The target was a HicB family antitoxin from Chromatium okenii: MNTMIYRGYTAHVEYDERDQILFGRVLGIKAIIGFHGETVAELRQDFENAIDFMIEDCHKNGKNPEQPVDGKIMLDVPPEVHGAVLVAVQTAGTSLNQWAAKEPLIYLMFSTLPF

The starting binder was a 124-residue nanobody: QVQLVESGGGLVQAGGSLRLSCAASERTFGIYLMGWFRQAPGKEREFVAAIRLKSGRTDYADSVKGRFTISRDNNKNTISLQMNSLKPEDTAVYYCAAKELIFTESGVYTEIHWGQGTQVTVSS

The site lay mainly on the target's strands, at Asp16, Gln20, Ile21, Phe23 to Arg25 and Gly34 to His36. It also took in the loop residues Arg18, Asp19, Ile32 and Glu38, and Asp46 on a helix. Nothing was measured in a lab, so every structure and outcome here is a computed prediction. Numbering is sequential along each chain and follows no antibody scheme. All replacements were in the binder, and each candidate was built from and compared with the parent, the best design up to that point.

The first candidate changed glutamate 105 to glycine and valine 108 to tyrosine, both in CDR3. Its predicted grip on the target loosened. Glu105 had made a backbone hydrogen bond to the target's Arg25 and packed against its Ile32. Glycine lost the bond and only grazed Ile32, perhaps because it made the loop more flexible. Tyr108 stayed against the target's Phe23 and added a hydrogen bond to its Asp16, but the starting design remained the parent.

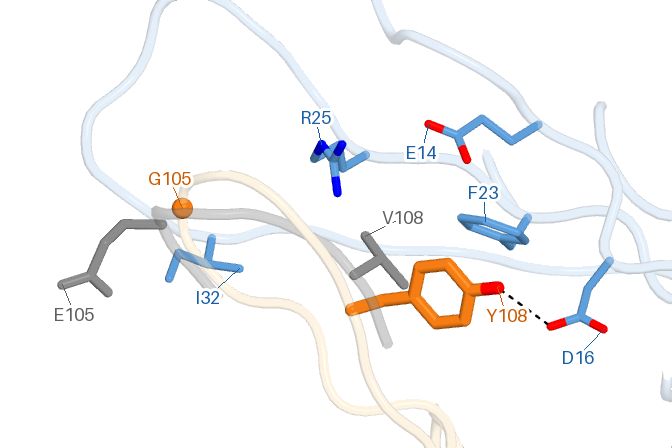
Valine 108 to tyrosine and glutamate 105 to glycine near the target's Asp16, Phe23, Arg25 and Ile32, with old side chains in gray, new ones in orange and target residues in blue. Here and below, any dashes link polar atoms that lie close in one sampled model; some don't hold up in repeat predictions, and the text doesn't count them.

Changing arginine 52 to tyrosine in CDR2 and valine 108 to aspartate was predicted to be unfavorable. Like the arginine, Tyr52 bonded to the backbone of the target's Asp19 and lay against its Glu38, but it brought no positive charge to this acidic patch. Asp108 gave up the target's Phe23 for a salt bridge with its Arg25. Either loss may have outweighed the new ion pair.

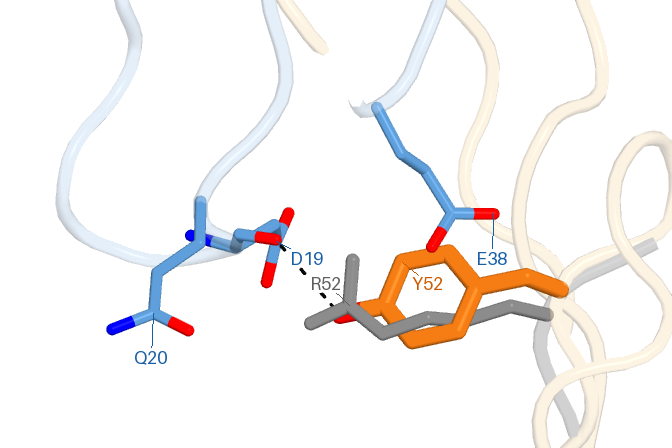
Arginine 52 to tyrosine, with the target's Asp19, Gln20 and Glu38.

With arginine 57 to serine in CDR2 and lysine 99 to aspartate in CDR3, the binder fell far below the parent in the prediction. No reliable bound structure emerged. Arg57 had only brushed the target's Gln20, whereas Lys99 had formed a salt bridge with its Asp19, despite the like charge of Arg18 nearby. An aspartate facing Asp19 would be expected to turn that attraction into repulsion.

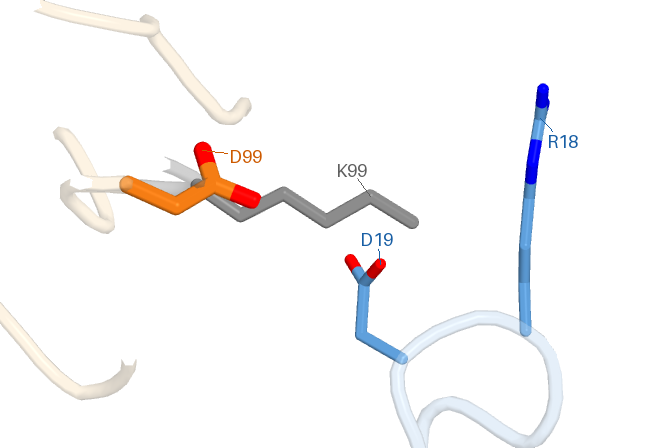
Lysine 99 to aspartate, with the target's Arg18 and Asp19.

Introduced together, serine 55 to glutamate in CDR2 and phenylalanine 103 to methionine in CDR3 greatly impaired predicted binding. The complex was too uncertain to interpret. In the parent, Ser55 had bonded to the target's Glu38 through both backbone and side chain, and Phe103 had rested on its Gly34 and Phe35. Glutamate probably repelled Glu38, and methionine lacked a flat ring to cover the strand.

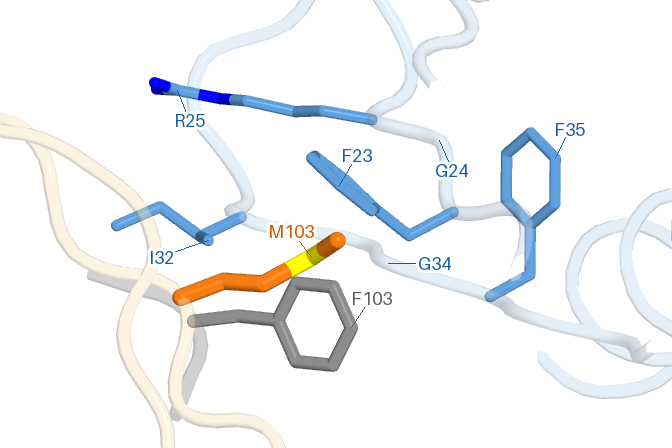
Phenylalanine 103 to methionine, with the target's Phe23 to Arg25, Ile32, Gly34 and Phe35.

The computed outcome of serine 55 to glycine with lysine 99 to glutamine was strongly negative. Again the binder could not be placed with confidence. Glycine removed the hydroxyl that had reached the target's Glu38, and glutamine could not form a salt bridge with its Asp19. Neither added a negative charge, which suggested that simply losing a partner for these acids could be costly.

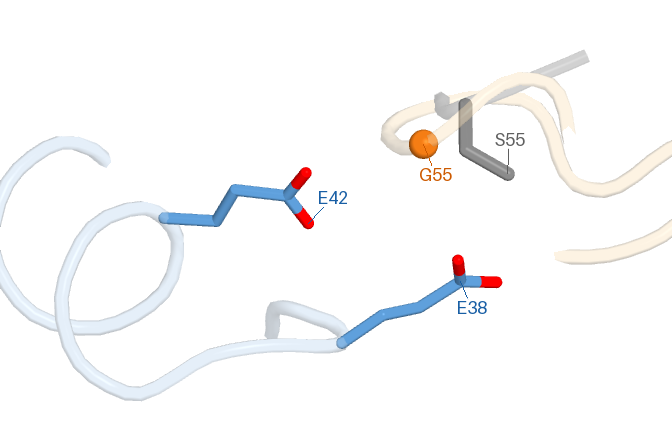
Serine 55 to glycine, with the target's Glu38 and Glu42.

Lysine 54 to arginine in CDR2, together with phenylalanine 103 to tryptophan, left the nanobody a stronger predicted binder. Arg54 kept the lysine's salt bridge to the target's Asp46, its packing on His36 and its bond to the His36 backbone, and it added a bond to the histidine side chain. Trp103 still covered the target's Gly34 and Phe35, spread onto Arg25 and His36, and bonded to the backbone of Gly24. Both larger side chains seemed to extend an existing role, although the binder's Ser55 lost its backbone bond to the target's Glu38. This candidate became the parent.

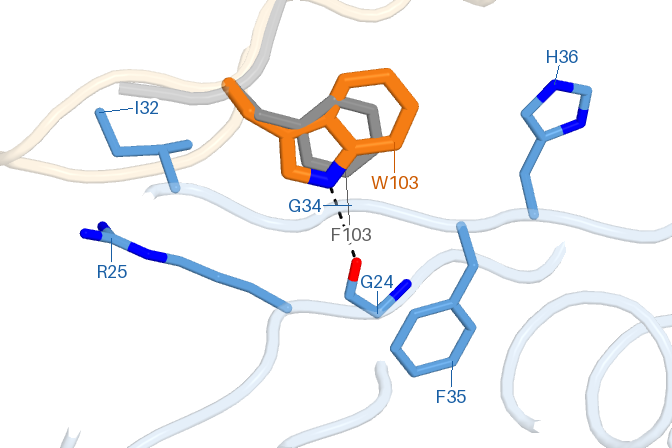
Phenylalanine 103 to tryptophan, with the target's Gly24, Arg25, Ile32 and Gly34 to His36.

The binder was next altered by arginine 54 to tyrosine and, in CDR3, threonine 104 to tyrosine. Its modelled hold on the target weakened. Tyr54 retained the bonds to the target's His36 and spread over Gly37, Glu38 and Glu42, but the salt bridge to Asp46 was gone. Tyr104 kept threonine's backbone bond to the target's Arg25, while the binder's Phe29 stopped packing on the target's Gly34. The wider contact at position 54 may have been a poor exchange for its charge.

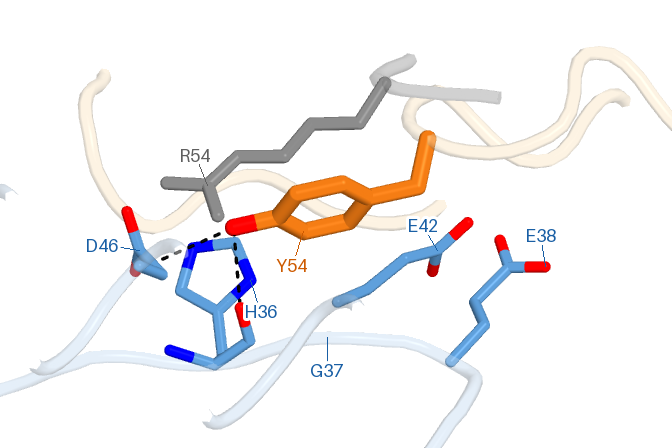
Arginine 54 to tyrosine, with the target's His36 to Glu38, Glu42 and Asp46.

Phenylalanine 29 to tyrosine in CDR1, paired with tryptophan 103 to histidine, was computed to be highly unfavorable. In this parent, Phe29 had packed against the target's Gly34, Phe35, His36 and Asp46, with a backbone bond to His36. Tyr29 made only glancing contact with that histidine, perhaps because its hydroxyl did not fit. The smaller His103 lost the bond to the target's Gly24 and packed on Gly34 alone.

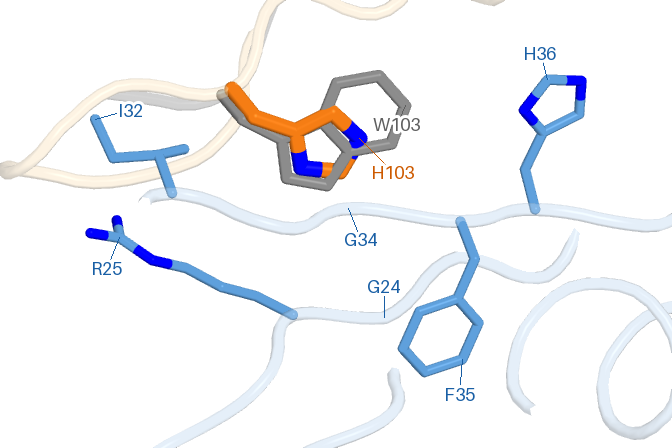
Tryptophan 103 to histidine, with the target's Gly24, Arg25, Ile32 and Gly34 to His36.

A candidate with phenylalanine 29 to serine and arginine 52 to serine was predicted to underperform the parent by a wide margin. Ser29 preserved the backbone bond to the target's His36 but none of the ring's packing. Ser52 bonded to the target's Glu38 and no longer reached the backbone of its Asp19. Both side chains were probably too short to do the work of the originals.

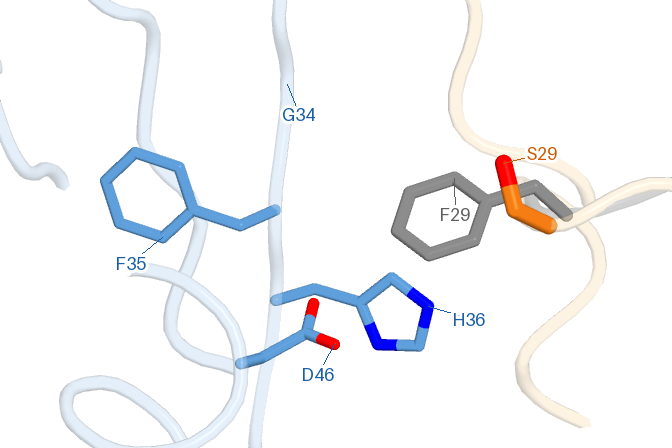
Phenylalanine 29 to serine, with the target's Gly34 to His36 and Asp46.

Phenylalanine 29 to leucine and, beside it, glycine 30 to leucine severely reduced modelled binding. There was no trustworthy complex to inspect. Leu29 remained hydrophobic, but its branched shape may not have matched the target surface around Phe35 and His36 as the ring had. Gly30 had scarcely met the target's His36, though a bulky residue there could have crowded or reshaped CDR1.

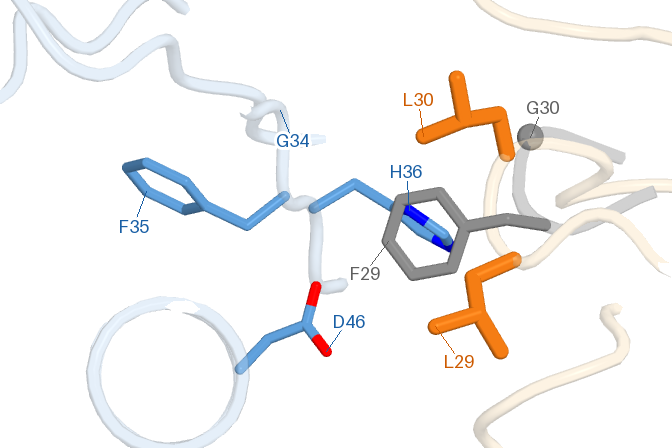
Phenylalanine 29 to leucine and glycine 30 to leucine, with the target's Gly34 to His36 and Asp46.

For arginine 54 to aspartate with leucine 101 to serine in CDR3, the computed effect on binding was sharply negative. The binder found no dependable position. Asp54 would have brought a negative charge toward the target's Asp46, the arginine's salt bridge partner. Ser101 removed the hydrophobic side chain that had lain against the target's Phe23 and His36. Either change could have been responsible.

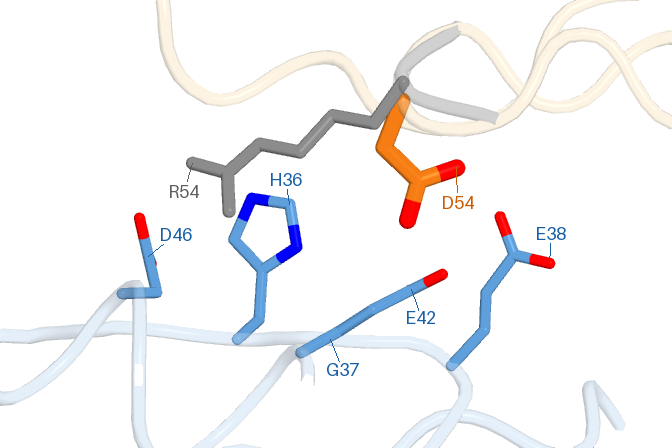
Arginine 54 to aspartate, laid onto the parent's pose, with the target's His36 to Glu38, Glu42 and Asp46.

Valine 108 to threonine and threonine 110 to isoleucine, both in CDR3, made the binder stronger in the prediction. Threonine, close to valine in size and shape, stayed on the target's Phe23. Ile110 packed against the target's Asp16, which Thr110 had hardly reached. That added packing was the visible difference, although neither replacement was tested alone. Both were carried into the new parent.

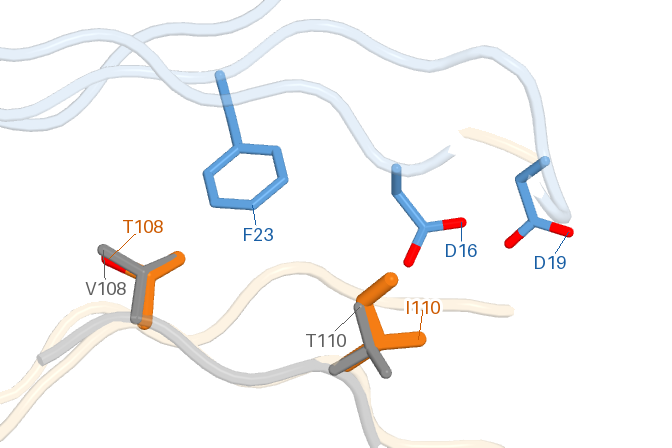
Valine 108 to threonine and threonine 110 to isoleucine, with the target's Asp16, Asp19 and Phe23.

The next candidate took tyrosine 32 to serine in CDR1 and arginine 57 to lysine. Its predicted grip was greatly loosened. No credible binding arrangement was found. Tyr32 had packed on the target's Asp19 and Ile21 and bonded to Asp19, a reach that serine could not match. Lys57 conserved the charge of a residue only lightly in contact with the target's Gln20 and Glu38, so the missing ring seemed the likelier cause.

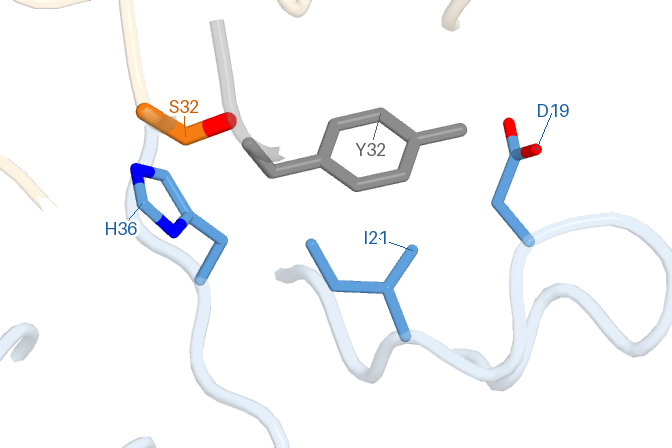
Tyrosine 32 to serine, with the target's Asp19, Ile21 and His36.

Tyrosine 32 to phenylalanine, with glycine 107 to arginine in CDR3, was favorable in the model. Phe32 lost the hydrogen bond to the target's Asp19 but still packed on Asp19 and Ile21, suggesting that the ring mattered more than the hydroxyl. Gly107 had merely skimmed the target's Arg25, whereas Arg107 bonded to it through its own backbone, so the new charge was not an obvious explanation. The binder's Thr108 also bonded to Arg25, and Trp103 shifted its packing from the target's His36 toward that arginine. The binder's Arg52 gained a bond to the backbone of the target's Gln20. This candidate took over as the parent.

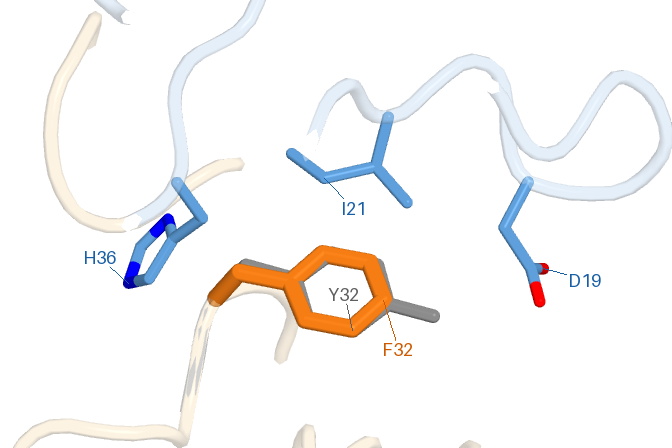
Tyrosine 32 to phenylalanine, with the target's Asp19, Ile21 and His36.

Carrying phenylalanine 32 to isoleucine and tryptophan 103 to tyrosine, the binder was predicted to do far worse than the parent. At position 32, isoleucine kept the target's Ile21 but left Asp19 for His36. Tyr103 bonded to the target backbone at Gly24 and Phe35, yet no longer packed on Phe35. The binder's Phe29 and Arg52 also lost their bonds to the target's His36 and Gln20, respectively, suggesting that the fit had shifted across several loops.

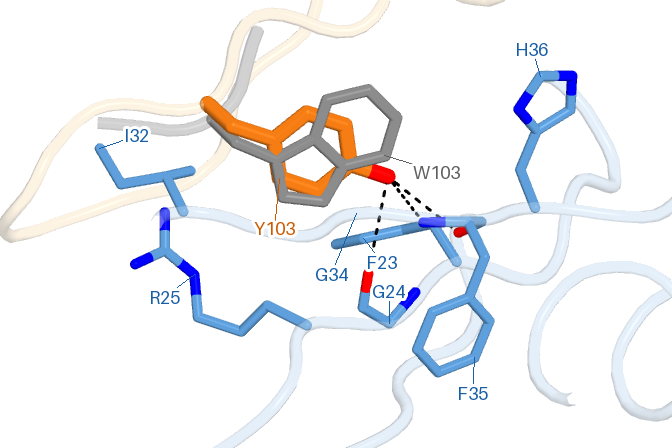
Tryptophan 103 to tyrosine, with the target's Phe23 to Arg25, Ile32 and Gly34 to His36.

Isoleucine 31 to leucine in CDR1 and glutamate 105 to leucine had essentially no effect on predicted binding. Position 31 went from no lasting contact to a faint one with the target's His36. Leu105 lost the backbone bond to the target's Arg25 but packed on its Ile32. That packing may have compensated in a way the earlier glycine could not. The parent was retained.

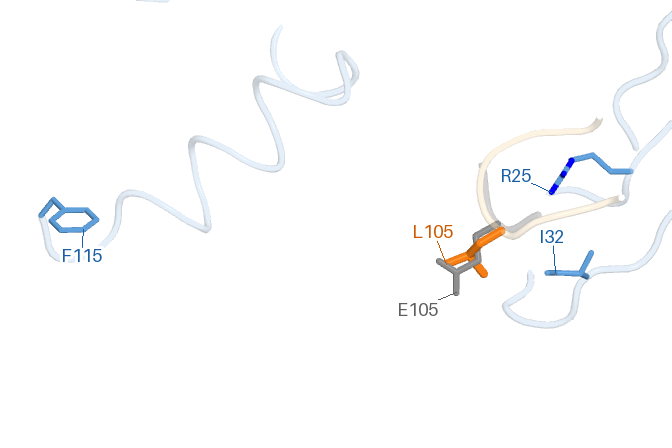
Glutamate 105 to leucine, with the target's Arg25, Ile32 and Phe115.

The best design overall carried Phe32, Arg54, Trp103, Arg107, Thr108 and Ile110. Its modelled interface was confident, and it was predicted to bind far better than the starting nanobody: QVQLVESGGGLVQAGGSLRLSCAASERTFGIFLMGWFRQAPGKEREFVAAIRLRSGRTDYADSVKGRFTISRDNNKNTISLQMNSLKPEDTAVYYCAAKELIWTESRTYIEIHWGQGTQVTVSS

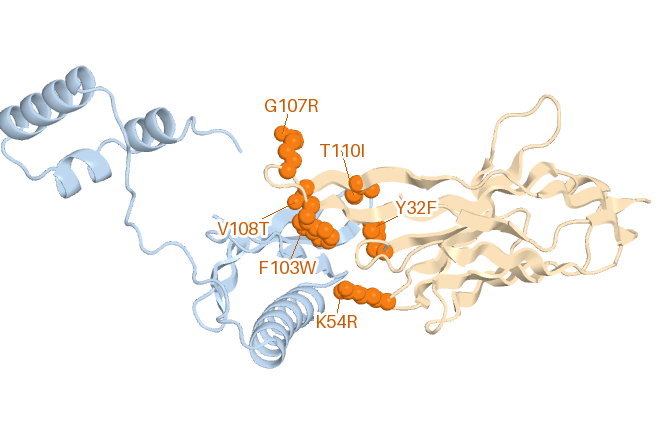
The final complex, with the target in pale blue, the binder in pale orange and the side chains that differ from the start as orange spheres.

Because replacements came in pairs, the preferences at single positions were inferences. The predictions favored positive side chains facing the target's acids: Lys99 at Asp19, Arg54 at Asp46 and His36, and Arg52 near Asp19 and Glu38. The target's Glu38 also took a hydrogen bond from the binder's Ser55 and, in the final design, a salt bridge from Arg57.

Along the strands, the predictions favored broad rings: Trp103 over the target's Arg25, Gly34 and Phe35, and phenylalanine or tyrosine at 32 against its Asp19 and Ile21. Every candidate that replaced the binder's Phe29 fared far worse, although the final model showed only its backbone bond to the target's His36. Leu101 and a compact valine or threonine at 108 suited the target's Phe23, and Ile110 suited its Asp16 and Asp19. The target's Arg25 was held largely by the CDR3 backbone, at positions 104, 105 and 107.

The predictions argued against removing or reversing the positive charges, adding acids near the target's Asp19, Glu38 or Asp46, and shrinking the aromatic side chains. They favored modest replacements that preserved a residue's main role while extending its contact with the target.